The target is an RNA-binding protein from Chitinophagaceae, or possibly one domain of it: MNIKVSNLNRLTTVQHLLNLFVPFGVVQSVKIVKKDITGRSQGTGYVKMDRFSGNSAINGLNYFRFMNFYIEVSEAPM

The starting antibody Fv, numbered sequentially along each chain: VH: QVQLLQSGAELVRPGSSVKISCKASGYDFTSYWMHWVKQRPGQGLEWIGQILPFAGYTHYNGNFRDKATLTADKSSSTAYMHLSSLTSEDSAVYFCARADNGWNNFDYWGQGTLVTVSA VL: DIQMTQSPASLSVSVGETVTITCRASENGYSLLIWYQQKQGKSPQLLVYATEILHDGVPSRFSGSGSGTQYSLKINSLQSEDFGSYYCQHMYGAPWTFGAGTKLEIK

Computed backbone of the complex, before any changes:
Amino acid sequence: MNIKVSNLNRLTTVQHLLNLFVPFGVVQSVKIVKKDITGRSQGTGYVKMDRFSGNSAINGLNYFRFMNFYIEVSEAPM
Amino acid sequence: QVQLLQSGAELVRPGSSVKISCKASGYDFTSYWMHWVKQRPGQGLEWIGQILPFAGYTHYNGNFRDKATLTADKSSSTAYMHLSSLTSEDSAVYFCARADNGWNNFDYWGQGTLVTVSA
Amino acid sequence: DIQMTQSPASLSVSVGETVTITCRASENGYSLLIWYQQKQGKSPQLLVYATEILHDGVPSRFSGSGSGTQYSLKINSLQSEDFGSYYCQHMYGAPWTFGAGTKLEIK
């Protein structure tokens, strides 16, 4: 399952996002979308987990206040 | 000034139950995992489980799945741990601890609650 | 579950000595290891997180290192306030298991 995380604080790193998801299960991969020229985060990340763990994370974290932002967590479109 | 204030010591009989409280102040209670840790006299630390008050999501150490129940009251910023079917093996100090959102390290701990199970 | 094998179980040492405490994870810990200090009768206190990052206010005589399955906490020039118990903890996946502890005693 690929999970989209939106409205991340721009200071959120791959490690922050990993640590947010590991309570729900094994994290297979994490990435944060950046603008290559500036290196700034676009406030979007992706997390890959098995379907059971991913559904638990979506249910537990959607609209969760993380680093002062209310994040949106959903299954990635596609 | 984050503070975690736990309820007082408990002296209880075998077969009974106890509910320990952990009142949080100085931060947004709903936005951080709360953990519980057991320490038997002269022994090490044992992780019991965790709760995220925002959604009520819980996760337990398998050794405690039939022993401990974690709840949270968002209106009072208080986490609870209920321990059932007490035996002498449950005599310990129990800590609550907040996990940091960045690294999951337990950055603030309660003072501990001593539970003594005695016939 | 990831098991943490911490050694030694106890040390009897003098002020000014250098000590090393080790933790071995049963699986790759991905450098997500934490060290706590606990004084007798007190709650544990965070010393080191992410294997090597010192928590605010922790003296520089403490250092953490390691990767994979092998991790260490080193205390240089030990001070009287450093005696107590030390615990490692992994943070890769629940259950968040602790090492059995190392009791550091005055010689």
């Amino acid at each position: 399952m690929n999970i989209k995380v939106s409205n991340l604080n721009r200071l959120t790193t791959v490690q922050h996002l990993l640590n947010l998801f590991v309570p729900f299960g094994v994290v297979q991969s994490v990435k944060i979308v950046k603008k290559d020229i500036t290196g700034r985060s676009q406030g979007t990340g992706y997390v890959k987990m098995d379907r059971f763990s991913g559904n638990s994370a979506i249910n537990g974290l959607n609209y969760f206040r993380f680093m002062n932002f209310y994040i949106e967590v959903s299954e990635a479109p596609m | 000034q984050v503070q975690l204030l736990q309820s007082g010591a408990e002296l209880v009989r075998p077969g009974s139950s106890v509910k320990i409280s952990c009142k949080a102040s100085g931060y947004d209670f709903t936005s951080y995992w709360m953990h519980w840790v057991k320490q038997r006299p002269g022994q090490g630390l044992e992780w019991i489980g965790q709760i995220l008050p925002f959604a009520g999501y819980t996760h337990y150490n398998g050794n405690f799945r039939d022993k401990a129940t974690l709840t949270a009251d968002k209106s009072s910023s208080t986490a609870y741990m209920h321990l059932s079917s007490l035996t002498s093996e449950d005599s310990a100090v129990y800590f609550c601890a907040r996990a940091d959102n960045g690294w999951n390290n337990f950055d603030y701990w309660g003072q501990g609650t001593l539970v003594t199970v005695s016939a | 579950d990831i098991q943490m094998t911490q050694s030694p179980a106890s040390l009897s040492v003098s002020v000014g000595e250098t000590v090393t405490i080790t933790c071995r994870a049963s699986e790759n810990g991905y450098s997500l290891l934490i060290w706590y200090q606990q004084k007798q009768g007190k709650s544990p206190q965070l010393l080191v997180y992410a294997t090597e990052i010192l928590h605010d206010g922790v003296p520089s005589r403490f250092s953490g290192s390691g990767s994979g399955t092998q991790y260490s906490l080193k205390i240089n020039s030990l001070q009287s306030e450093d005696f107590g118990s030390y615990y490692c903890q992994h943070m890769y996946g629940a259950p968040w298991t602790f090492g059995a502890g190392t009791k550091l005693e005055i010689k």

All structures here, and all verdicts on whether a change helps, harms or preserves binding, are computed rather than measured.

Trial 1 changes heavy-chain tyrosine 57 to arginine and light-chain tyrosine 92 to phenylalanine. Predicted binding is reduced. Tyr57, in CDR-H2, lies against target Phe24 and Ser56, while Tyr92, in CDR-L3, only grazes target Val22. The variant has no reliable placement on the target, and this trial alone cannot say which replacement is responsible.

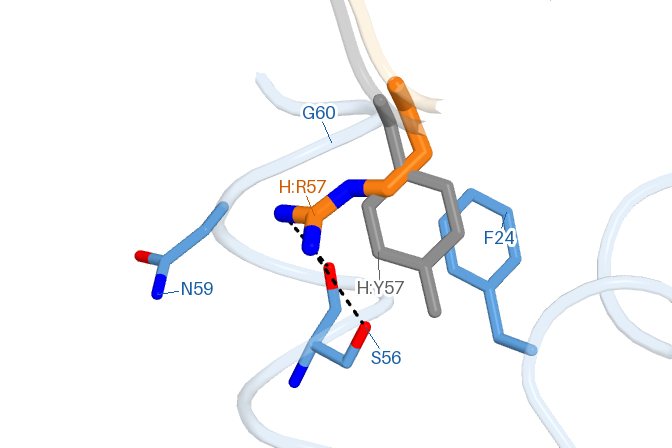
Heavy-chain tyrosine 57 to arginine near target Phe24, Ser56, Asn59 and Gly60, with the old side chain gray, the new one orange and target residues blue. Throughout, dashed lines are the polar contacts of just the one model drawn; a bond that most other predictions lack is treated as absent in the text.

Trial 2 changes heavy-chain leucine 52 to arginine and light-chain glycine 93 to threonine. The pair underperforms in silico. Leu52, in CDR-H2, rests on target Phe64, and Gly93, in CDR-L3, brushes target Val22. The variant's position is uncertain. A charge may suit that hydrophobic contact poorly, though the threonine could also contribute.

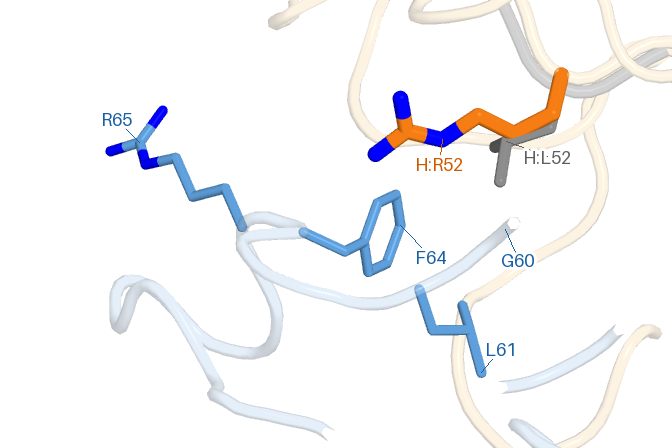
Heavy-chain leucine 52 to arginine, overlaid on the earlier design's pose, with target Gly60, Leu61, Phe64 and Arg65.

Trial 3 changes heavy-chain tyrosine 57 to arginine alone. The predicted effect is negative, again with no dependable docking, so this replacement can do harm without the light-chain one. A flexible, charged side chain seems a poor substitute for the tyrosine ring against target Phe24.

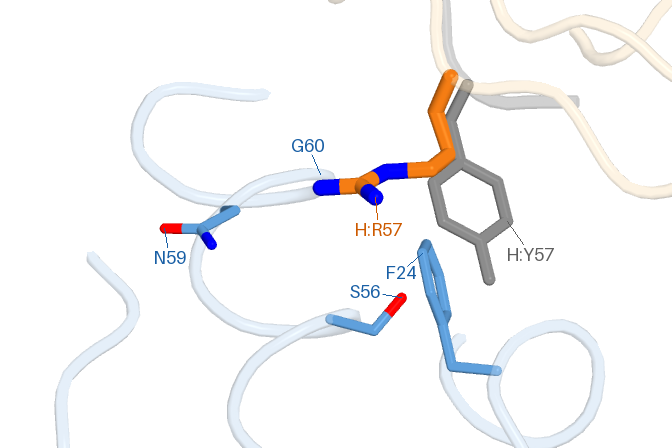
Heavy-chain tyrosine 57 to arginine, with target Phe24, Ser56, Asn59 and Gly60.

Trial 4 changes heavy-chain serine 31 to threonine, in CDR-H1. Predicted binding is essentially unchanged. Serine only skims target Phe64 and Arg65. Threonine, with its extra methyl group, settles against Phe64, but heavy-chain Asn101 loses its contact with target Phe66. Gain and loss may cancel, and the starting design remains the running best.

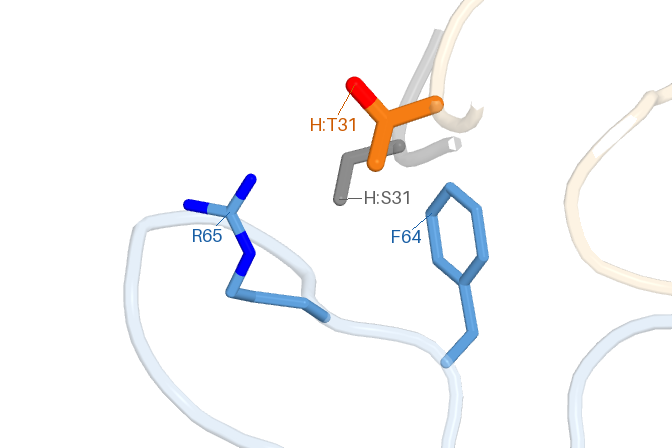
Heavy-chain serine 31 to threonine, with target Phe64 and Arg65.

Trial 5 changes heavy-chain asparagine 104 to leucine, in CDR-H3. The modelled interface improves. Asparagine lies against Asn19 in a target helix and hydrogen-bonds to its backbone; leucine keeps the packing without the bond. Burying a polar group costs it its bonds to water, so a nonpolar side chain may be the better bargain here. Leu104 joins the running best.

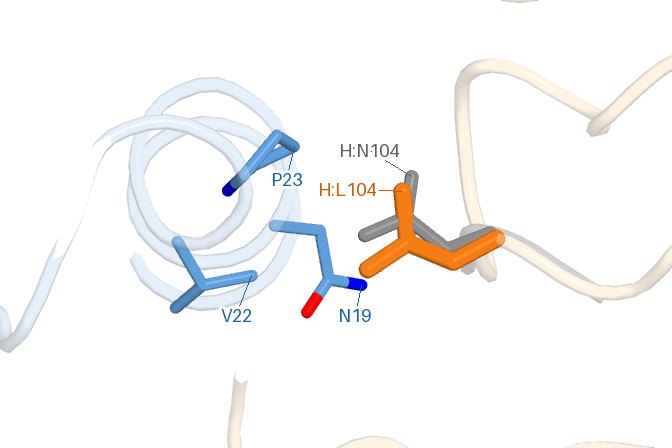
Heavy-chain asparagine 104 to leucine, with target Asn19, Val22 and Pro23.

Trial 6 changes heavy-chain tyrosine 57 to histidine. The variant underperforms badly in silico and cannot be placed with confidence. Histidine is aromatic but smaller and more polar, which suggests that not just any ring can cover target Phe24 and Ser56.

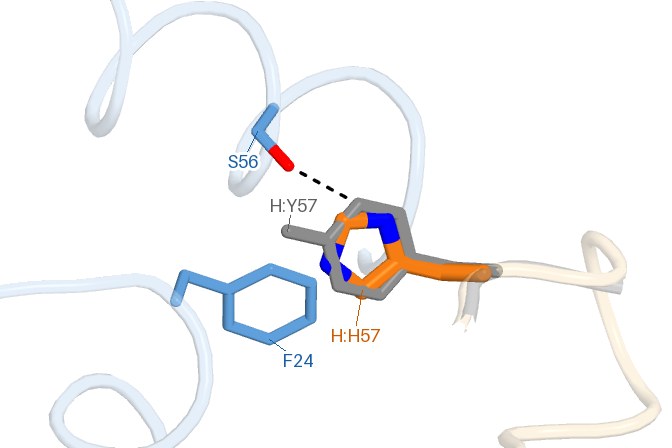
Heavy-chain tyrosine 57 to histidine, with target Phe24 and Ser56.

Trial 7 changes heavy-chain phenylalanine 54 to isoleucine and light-chain tyrosine 92 to isoleucine. Predicted binding is sharply reduced, and the docking becomes uncertain. Phe54, in CDR-H2, lies against Tyr63 and Phe64 on a target strand, whereas Tyr92 hardly reaches target Val22. Losing the flat ring at 54 is a plausible cause, but the replacements are not separated.

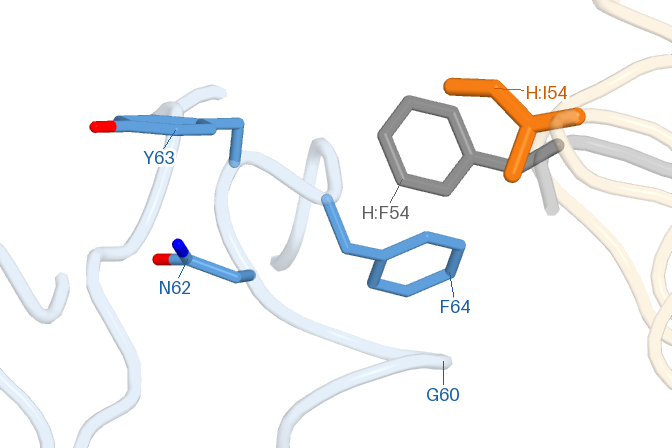
Heavy-chain phenylalanine 54 to isoleucine, overlaid on the earlier design's pose, with target Gly60, Asn62, Tyr63 and Phe64.

Trial 8 changes heavy-chain alanine 55 to glycine, in CDR-H2. The predicted effect is about neutral. Alanine touches target Gly60, while glycine makes no lasting contact, so that small patch apparently contributes little. The running best keeps its alanine.

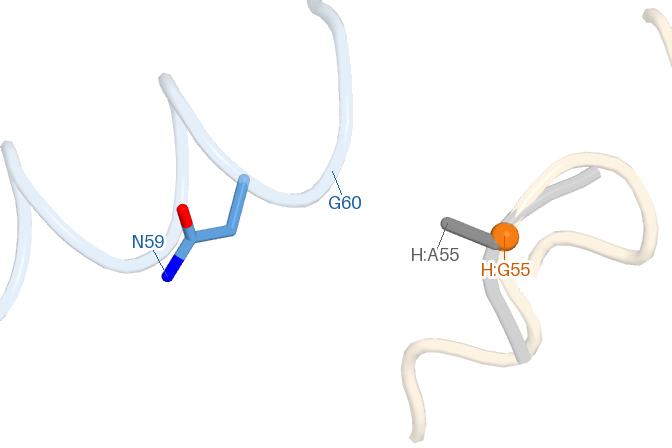
Heavy-chain alanine 55 to glycine, with target Asn59 and Gly60.

Trial 9 changes heavy-chain serine 31 to aspartate. This variant outperforms the running best in silico. Where serine makes only glancing contact, aspartate lies against target Arg65 and forms a salt bridge with it. Since neutral threonine makes little difference here, the complementary charge is the likely benefit. Asp31 is carried forward.

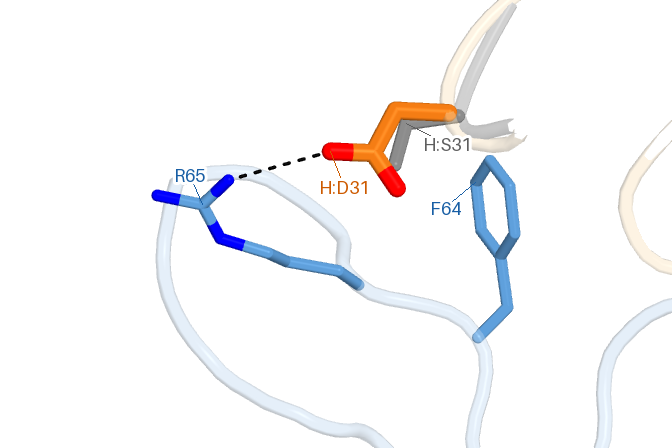
Heavy-chain serine 31 to aspartate, with target Phe64 and Arg65.

Trial 10 changes heavy-chain asparagine 101 to leucine, in CDR-H3. The modelled interface deteriorates. Asparagine rests on target Phe66, while leucine contacts Phe64 instead. Leaving Phe66, or giving up a polar amide beside this strand, may be the cost. Asn101 stays.

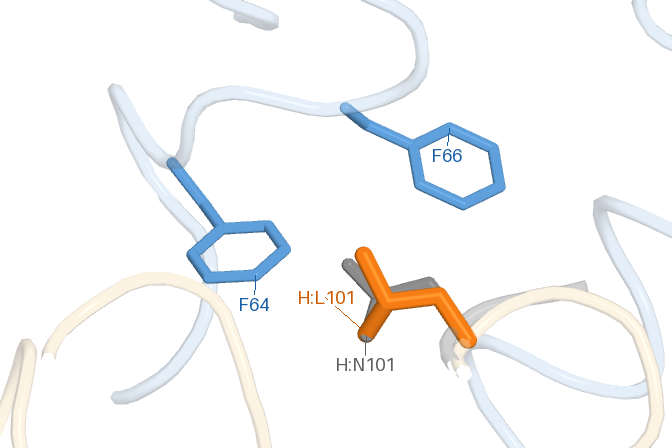
Heavy-chain asparagine 101 to leucine, with target Phe64 and Phe66.

Trial 11 changes heavy-chain tryptophan 33 to valine and heavy-chain tryptophan 103 to serine. The predicted effect is strongly negative. Trp33, in CDR-H1, covers target Pro23 and Phe24, and Trp103, in CDR-H3, lies on target Gln15. Neither small substitute stays in touch with the target, and heavy-chain Asp28 loses its salt bridge to target Arg65. Lost packing probably explains the decline, though each position's share is unknown.

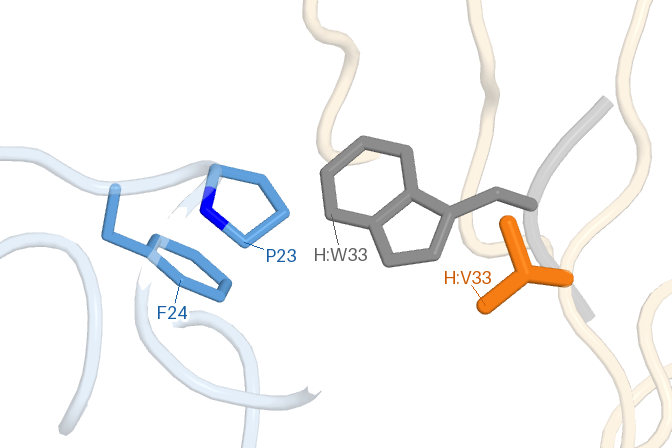
Heavy-chain tryptophan 33 to valine, with target Pro23 and Phe24.

Trial 12 changes heavy-chain tryptophan 33 to phenylalanine and light-chain tryptophan 96 to phenylalanine. Predicted binding is improved. Phe33 still covers target Pro23 and Phe24, and Phe96, in CDR-L3, still meets target Val22 and Pro23.

Around them, the heavy chain's contacts shift. Gln50 now touches target Pro23, Tyr57 hydrogen-bonds to that proline's backbone, and Asn101 bonds to the backbone of target Arg65. Lost are the Asp28 salt bridge, Tyr57's contact with target Ser56 and the backbone bond from Gly102 to target Asn19. Smaller rings may let the surfaces settle together better. Both replacements are kept, with neither credited alone.

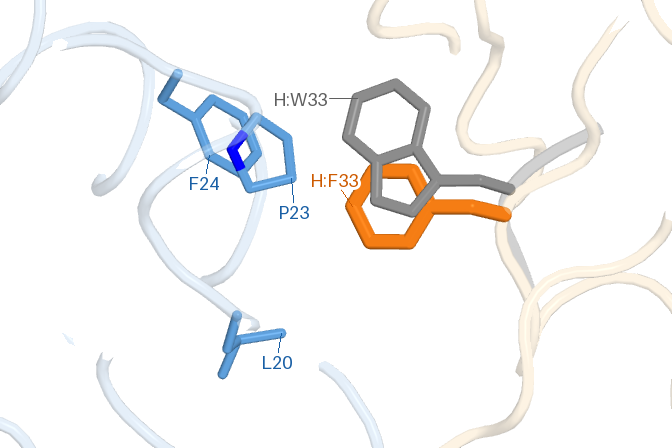
Heavy-chain tryptophan 33 to phenylalanine, with target Leu20, Pro23 and Phe24.

Trial 13 changes heavy-chain asparagine 101 to glutamine. The predicted effect is positive. By now Asn101 touches target Phe66 and hydrogen-bonds to the backbone of target Arg65 and Met67. Glutamine, one carbon longer, preserves these contacts and also reaches target Phe64. Heavy-chain Gly102 regains its bond to target Asn19, while heavy-chain Trp103 loses contacts with target His16 and Asn19. Unlike leucine, glutamine offers both reach and an amide, which may explain the difference. It enters the running best.

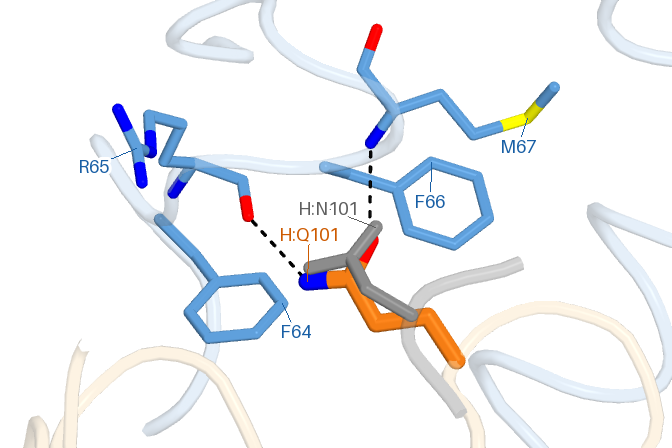
Heavy-chain asparagine 101 to glutamine, with target Phe64, Arg65, Phe66 and Met67.

Trial 14 changes heavy-chain phenylalanine 54 to histidine and light-chain alanine 94 to leucine. Together they outperform the running best in silico. Histidine keeps a flat ring against target Tyr63 and Phe64 and adds hydrogen bonds to the backbone of target Asn62 and Phe64. In CDR-L3, leucine reaches target Pro23, where alanine has no stable contact. Heavy-chain Tyr57 and light-chain Phe96 also gain packing against Pro23. Either replacement could supply the benefit, and both are retained.

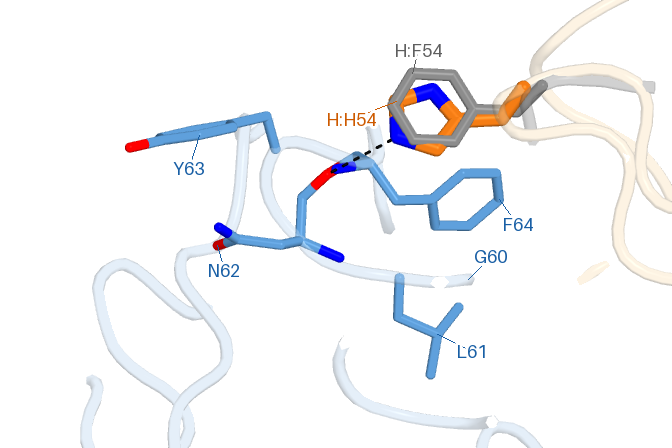
Heavy-chain phenylalanine 54 to histidine, with target Gly60, Leu61, Asn62, Tyr63 and Phe64.

Trial 15 changes heavy-chain aspartate 31 to tryptophan and heavy-chain tyrosine 57 to tryptophan. The modelled interface deteriorates. Trp31 spreads over target Phe64, Arg65 and Tyr70 but forfeits the salt bridge. Trp57 still covers target Pro23, Phe24 and Ser56 but lacks tyrosine's bond to the Pro23 backbone. Elsewhere in the heavy chain, Leu104 gains target Val22, Gln50 loses Pro23, and His54 loses its bond to Phe64. Added bulk apparently fails to repay the missing polar interactions, and the pair is dropped.

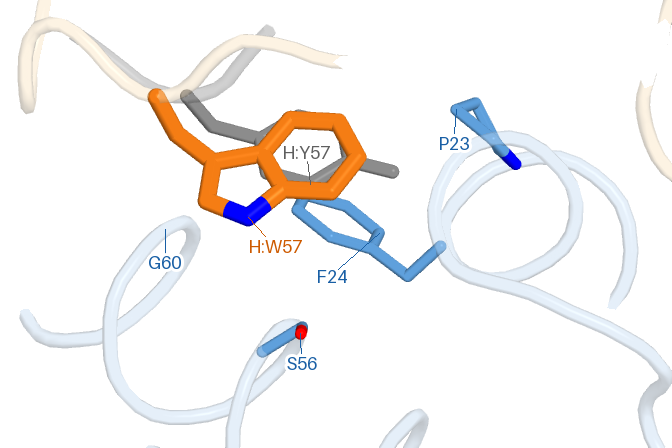
Heavy-chain tyrosine 57 to tryptophan, with target Pro23, Phe24, Ser56 and Gly60.

Trial 16 changes heavy-chain phenylalanine 33 to asparagine. Predicted binding is greatly reduced. The ring covers target Pro23 and Phe24, whereas asparagine only grazes Pro23, and a new contact between heavy-chain Leu104 and target Val22 does not compensate. This single replacement suggests that position 33 needs a broad nonpolar face, so Phe33 stays.

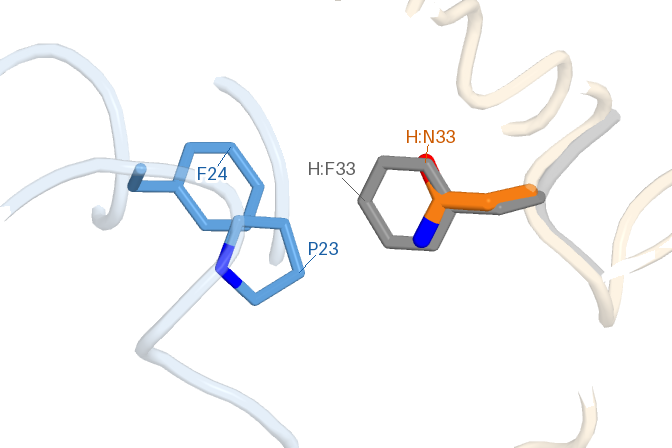
Heavy-chain phenylalanine 33 to asparagine, with target Pro23 and Phe24.

The best design overall comes from trial 14 and far outperforms the start in silico, with a confidently modelled interface. It carries new heavy-chain Asp31, Phe33, His54, Gln101 and Leu104, and new light-chain Leu94 and Phe96.

Its sequences are: VH: QVQLLQSGAELVRPGSSVKISCKASGYDFTDYFMHWVKQRPGQGLEWIGQILPHAGYTHYNGNFRDKATLTADKSSSTAYMHLSSLTSEDSAVYFCARADQGWLNFDYWGQGTLVTVSA VL: DIQMTQSPASLSVSVGETVTITCRASENGYSLLIWYQQKQGKSPQLLVYATEILHDGVPSRFSGSGSGTQYSLKINSLQSEDFGSYYCQHMYGLPFTFGAGTKLEIK

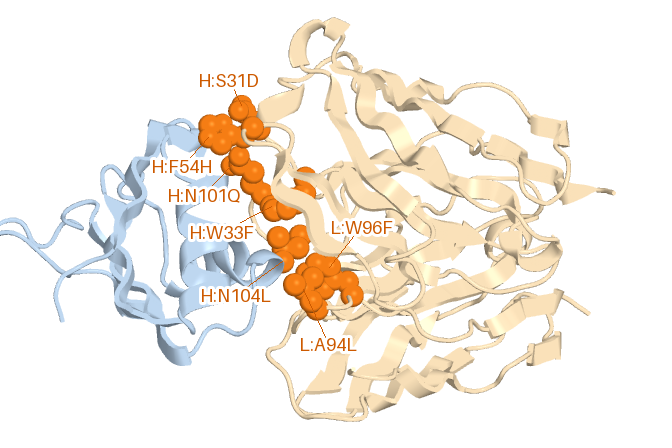
The final complex, with the target pale blue, the binder pale orange and side chains that differ from the start as orange spheres.

The predictions favor a binder that covers two neighboring target surfaces. The helical patch of Asn19, Val22, Pro23 and Phe24 suits mainly nonpolar partners: an aromatic ring at heavy-chain 33, tyrosine at heavy-chain 57 and leucine at heavy-chain 104. Light-chain Leu94 and Phe96 fit this pattern, although each is tested only in a pair.

Along the target stretch from Asn62 to Met67, the predictions favor packing combined with polar bonds. Aspartate at heavy-chain 31 joins heavy-chain Asp28 in pairing with Arg65, while heavy-chain Gln101 and His54 lie on the target's aromatic rings and bond to its backbone. His54, too, is supported only as part of a pair.

The predictions argue against a small side chain at heavy-chain 33, arginine or histidine at 57, and leucine at 101. Paired trials also caution against heavy-chain arginine at 52, isoleucine at 54, serine at 103 and tryptophans at 31 and 57. Extra bulk is not favored when it costs a salt bridge and backbone hydrogen bonds.